Q: What is the target?

A: It is the sporulation protein YabP from Clostridia, or possibly one domain of it. The binder is a nanobody.

Q: Here are the starting sequences, each numbered sequentially rather than by an antibody scheme.

Target: MEDKMGECVLSLINREKMQITGVNNVASYDEAEIVIQTVLGILVVKGAGMHITNLNLEDGNLTVDGYINKLEFSEDKGAKLRDKSKGIFSRLIR

Starting nanobody: QVQLQESGGGLVQPGGSLRLSCAASGSINLILIMGWYRQAPGKQREQVATITDRLKANYADSVKGRFTISRDNAKNTVYLQMNSLKPEDTAVYYCNATELLPDRSLRQSWGQGTQVTVSS

Where is the site?

A: It lies mainly on the target's strands at Asn25 to Asp30 and His51 to Asn56, and on the loop holding Glu58. The nanobody's CDR1 and CDR3 meet the first strand, while CDR2 and the framework cover the second strand and the loop. All structures and binding effects here are computed, not measured.

Q: The first step mutates the binder's CDR3. Tell me what Leu106Ile does to affinity for the target.

A: It lowers predicted affinity. Both side chains rest against the target's Val26 and Tyr29, and binder Ile33 even gains contact with target Thr53, so the contacts don't explain the loss. Isoleucine branches closer to the backbone and may fit this hydrophobic patch less well.

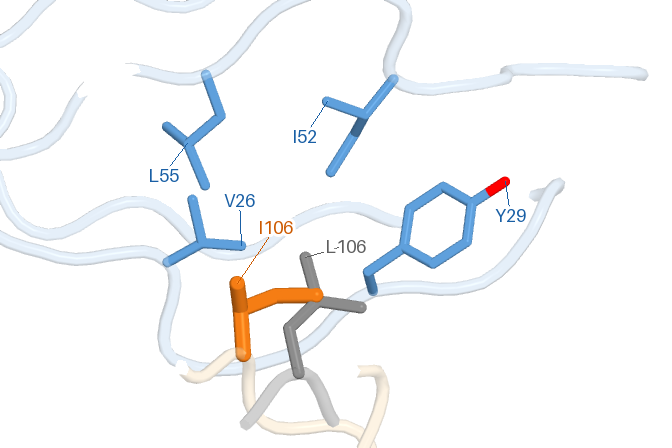
Leu106Ile, with the old side chain gray, the new one orange, and target Val26, Tyr29, Ile52 and Leu55 blue. In every panel, a dashed line is a polar contact in that particular model; the discussion ignores those that don't recur across predictions.

Q: Is the Leu32Val variant, in CDR1, predicted to be the better binder?

A: Yes, predicted better, and it becomes the best design so far. Valine keeps leucine's contact with target Tyr29. Elsewhere, binder Tyr37 gains a hydrogen bond to target Asn54, while binder Gln47 and Trp110 settle against target Asn54 and Asn56, respectively. The shorter side chain may let the framework sit more snugly.

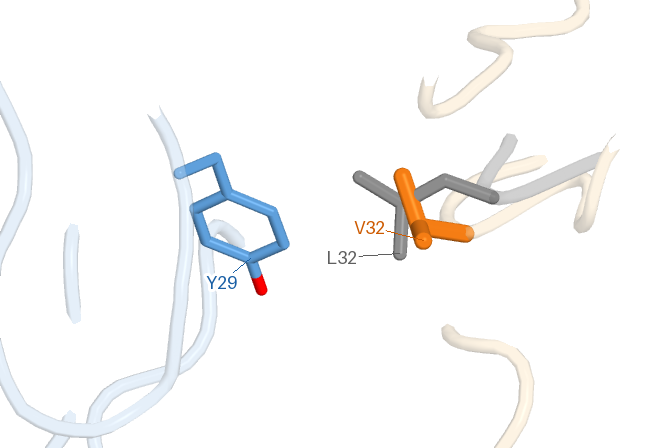
Leu32Val beside target Tyr29.

Q: With Val32 in place, does the CDR3 mutation Ser105Thr lose affinity?

A: Yes, the predicted loss is large, so serine stays. Serine lies against target Ala27, which threonine only grazes. Threonine keeps the hydroxyl but adds a methyl on the beta carbon, and that branch may be awkward so near the target's strand.

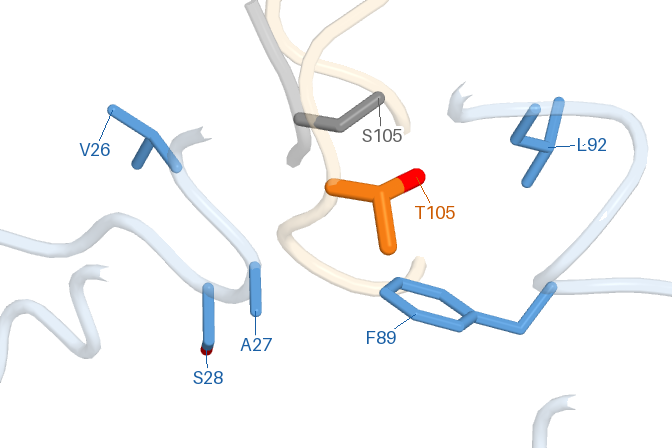
Ser105Thr with target Val26, Ala27 and Ser28.

Q: What does Leu106Trp do to affinity?

A: It lowers it sharply in the prediction. In the best design so far, Leu106 nestles among target Val26, Tyr29 and Leu55, and its backbone hydrogen-bonds to that of Val26. Tryptophan yields no reliable binding arrangement, plausibly because its double ring is too bulky for the space.

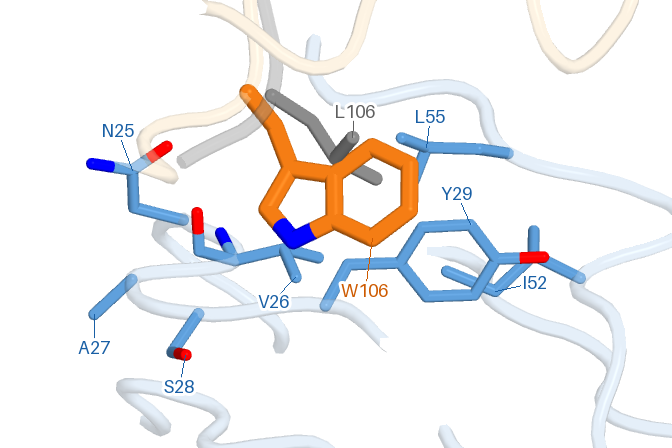
Leu106Trp laid onto the earlier design's pose, with target Val26, Tyr29 and Leu55.

Q: Is Arg104Gly, also in CDR3, predicted to bind better?

A: No, far worse. Arg104 pairs backbone to backbone with target Tyr29, and lies against target Asp30, forming a salt bridge. With glycine the nanobody docks differently, and this position makes a backbone hydrogen bond to target Asn69 instead. Losing the side chain and loosening the loop could both contribute.

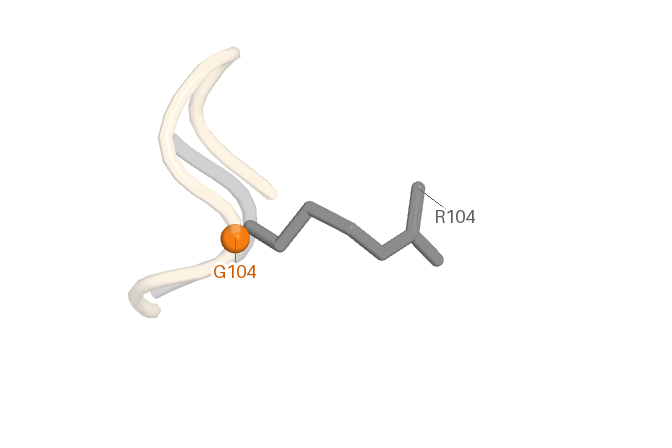
Arg104Gly, with the old binder laid onto the new pose and no target residue near enough to draw.

Q: Does the Ser105Val variant lose affinity?

A: Yes, it is predicted to lose a great deal. Serine's contact with target Ala27 dwindles to a light touch, and neighbouring Leu106 loses its backbone hydrogen bond to target Val26. Valine is shaped like threonine but has no hydroxyl, which points to their shared branching as the problem.

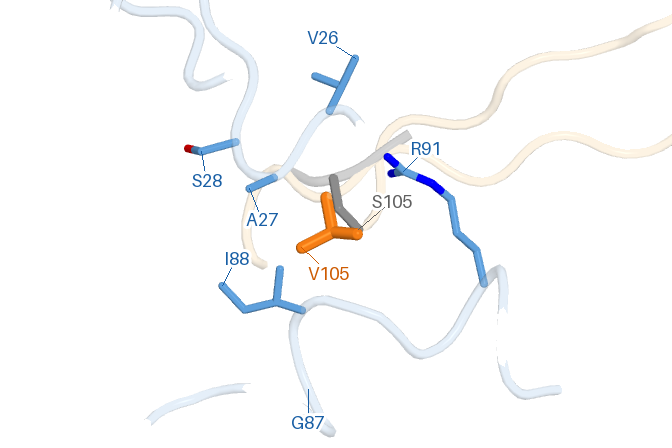
Ser105Val with target Val26, Ala27 and Ser28.

Q: Tell me what Ile33His, in CDR1, does to affinity.

A: Predicted affinity falls steeply. Isoleucine sits against target Ile52, whereas histidine lies by target Ala48 and Tyr67 in a shifted pose. The binder loses Val32's contact with Tyr29, Tyr37's hydrogen bond to Asn54 and Arg45's salt bridge with Glu58. A polar ring seems a poor partner for the greasy Ile52.

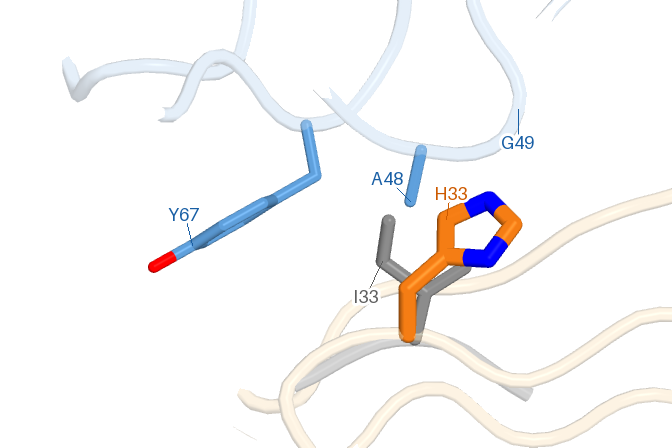
Ile33His, with the old binder laid onto the new pose, near target Ala48, Gly49 and Tyr67.

Q: Is the Ser105Ile variant predicted to be the better binder?

A: No, predicted much worse. Where serine rests on target Ala27, isoleucine leaves the nanobody without a dependable pose. It is beta-branched like threonine and valine, so it probably disturbs this stretch of CDR3 in the same way.

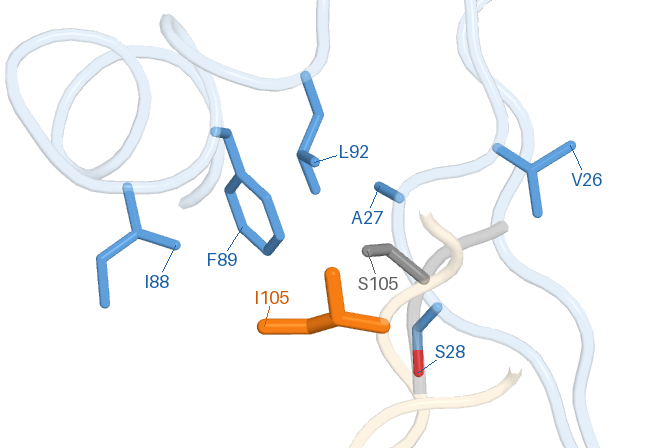
Ser105Ile with target Val26, Ala27 and Ser28.

Q: Does Leu106Phe cost affinity?

A: Yes, a large amount in the prediction. Leucine's fit against target Val26, Tyr29 and Leu55 gives way to a complex that cannot be placed with confidence. Phenylalanine is hydrophobic too, so its size and rigid, flat shape are the likelier obstacles.

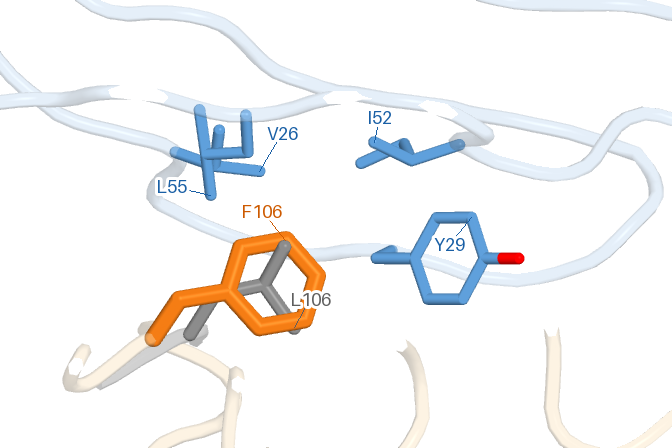
Leu106Phe with target Val26, Tyr29, Ile52 and Leu55.

Q: What does Ser105Ala do to affinity?

A: It raises predicted affinity, and joins Val32 in the best design so far. Alanine lies against target Ala27 just as serine does, so the contacts alone don't account for the gain. A plain methyl may suit that nonpolar neighbour better than a hydroxyl that must give up water, and it adds no branch.

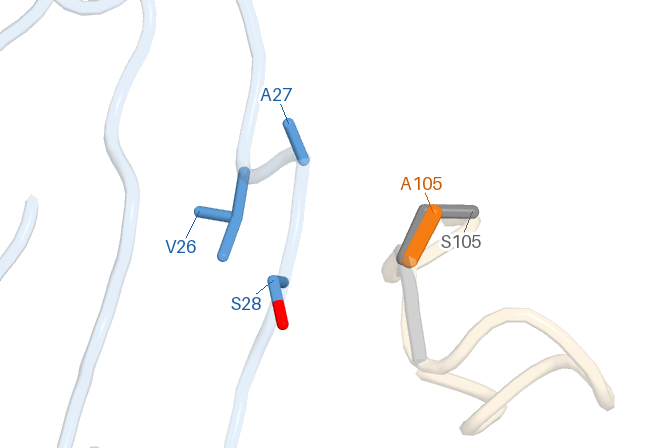
Ser105Ala with target Val26, Ala27 and Ser28.

Q: Now that Ala105 is next door, is Leu106Phe predicted to bind better?

A: No, it is predicted far worse on this background too. Leucine still holds its backbone bond to target Val26 and its place by Tyr29 and Leu55, while phenylalanine again gives no trustworthy pose. Trimming the neighbour apparently makes no room for a ring.

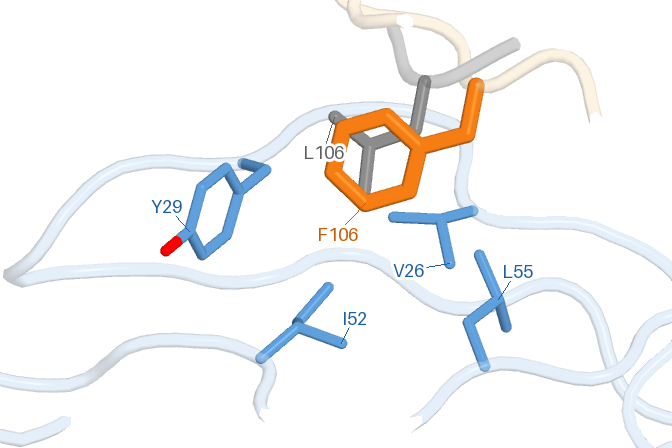
Leu106Phe with target Val26, Tyr29, Ile52 and Leu55.

Q: Does the Ile33Leu variant lose affinity?

A: No, it gains predicted affinity and is carried forward with Val32 and Ala105. Isoleucine meets target Ile52, while leucine extends along Ile52, Thr53 and Asn54. Moving the branch outward seems to spread the same hydrophobic bulk over more of the strand. The gain comes even though binder Arg104 loses its salt bridge with Asp30 and binder Gln108 its contact with Leu57.

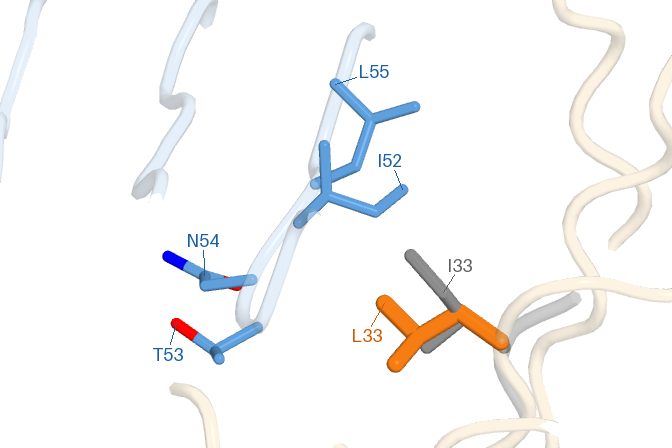
Ile33Leu with target Ile52, Thr53, Asn54 and Leu55.

Q: Tell me what Leu33Arg does to affinity.

A: It lowers it greatly in the prediction, so leucine stays. In place of leucine's fit along target Ile52 to Asn54, there is no convincing bound arrangement. Arginine would probably bury a long, charged side chain against an uncharged stretch, which is costly.

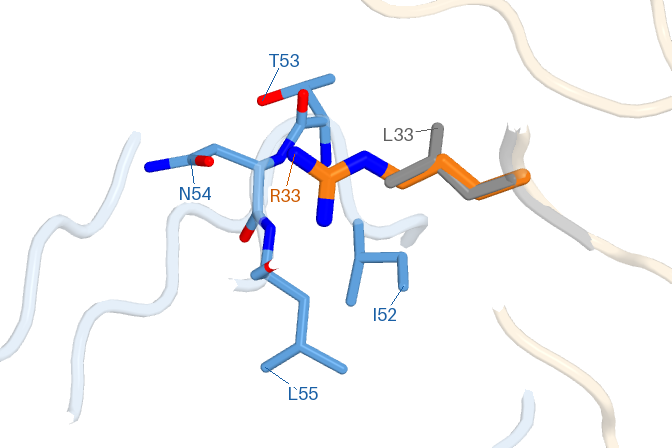
Leu33Arg laid onto the earlier design's pose, with target Ile52, Thr53, Asn54 and Leu55.

Q: Is the Ala105Phe variant predicted to be the better binder?

A: No, predicted comparable, and alanine is kept. Phenylalanine retains the contact with target Ala27 and also reaches Asn25 and Ile88, without a clear benefit. Since so large a ring is tolerated, the trouble with threonine, valine and isoleucine looks like branching at the beta carbon rather than size.

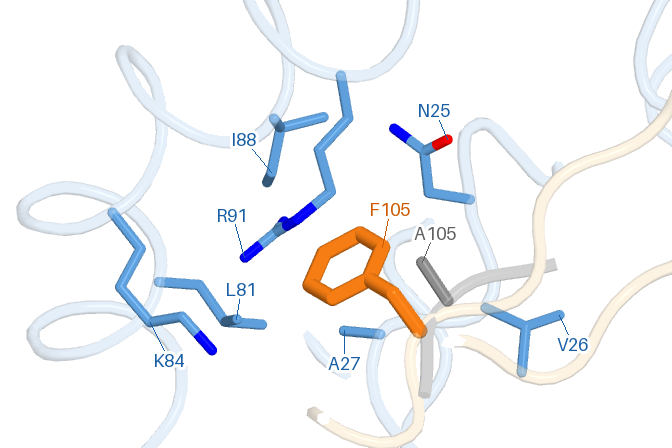
Ala105Phe with target Asn25, Ala27 and Ile88.

Q: Does the Arg104Trp variant lose affinity?

A: Yes, the expected loss is large. Arginine's hydrogen bonds to the backbone of target Tyr29 disappear, and the nanobody adopts a different pose with a backbone bond to target Asn69, as it does with glycine. The Asp30 salt bridge is already absent before this step, so arginine's value may lie more in securing the loop at Tyr29.

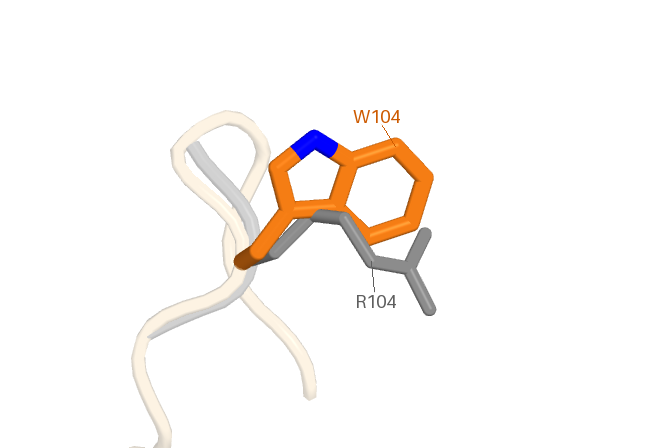
Arg104Trp, with the old binder laid onto the new pose and no target residue near enough to draw.

Q: What does Leu33Phe do to affinity?

A: It lowers predicted affinity, and leucine remains. The ring keeps leucine's contacts with target Ile52, Thr53 and Asn54 and adds Leu55, but the pose shifts. Binder Tyr37 and Arg45 come to lie against target Glu58, and binder Gln47 moves its hydrogen bond from the backbone of Thr53 to that of Leu55. Meanwhile Val32 leaves target Tyr29, and Tyr37 loses its bond to Asn54. The extra bulk seems to push the nanobody off its better seat.

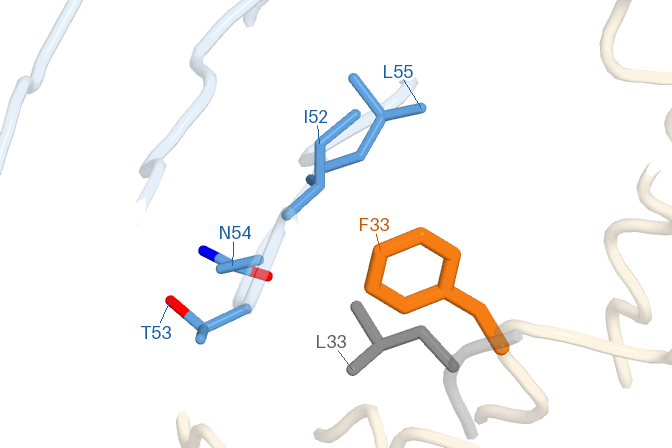
Leu33Phe with target Ile52, Thr53, Asn54 and Leu55.

Q: Which design is best overall?

A: The one carrying Leu32Val, Ile33Leu and Ser105Ala. It is predicted to bind far better than the starting nanobody, with a confidently modelled interface.

Final nanobody: QVQLQESGGGLVQPGGSLRLSCAASGSINLIVLMGWYRQAPGKQREQVATITDRLKANYADSVKGRFTISRDNAKNTVYLQMNSLKPEDTAVYYCNATELLPDRALRQSWGQGTQVTVSS

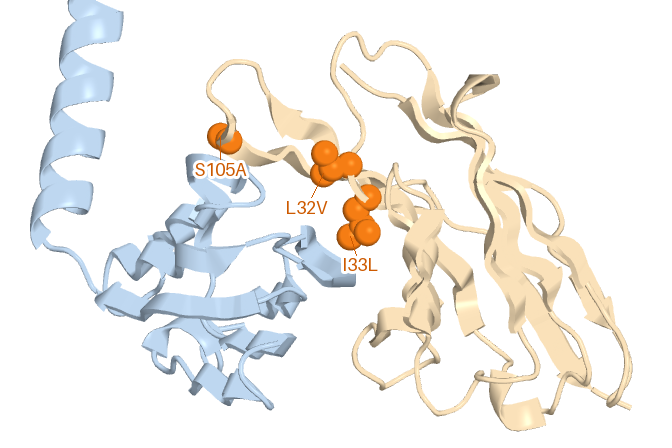
The whole final complex, with the target pale blue, the binder pale orange and the side chains that differ from the start as orange spheres.

Q: What does this target want from a binder?

A: The predictions favor a CDR3 that pairs with the target's backbone, with Arg104 at Tyr29 and Leu106 at Val26. Leucine also suits the hydrophobic patch there better than isoleucine or an aromatic ring. Between them, position 105 does well with alanine against target Ala27 and tolerates phenylalanine.

In CDR1, they favor the compact Val32 against target Tyr29 and the aliphatic Leu33 along target Ile52 to Asn54. The framework supports these, with Tyr37 and Gln47 hydrogen-bonding to the target's Thr53 to Leu55 stretch and Arg45 pairing with target Glu58, though no step tests those binder positions directly.

The changes to avoid, on these predictions, are beta-branched residues at 105, aromatic rings at 106, histidine, arginine or phenylalanine at 33, and glycine or tryptophan at 104. The gains all come from modest swaps to aliphatic side chains that preserve the pose.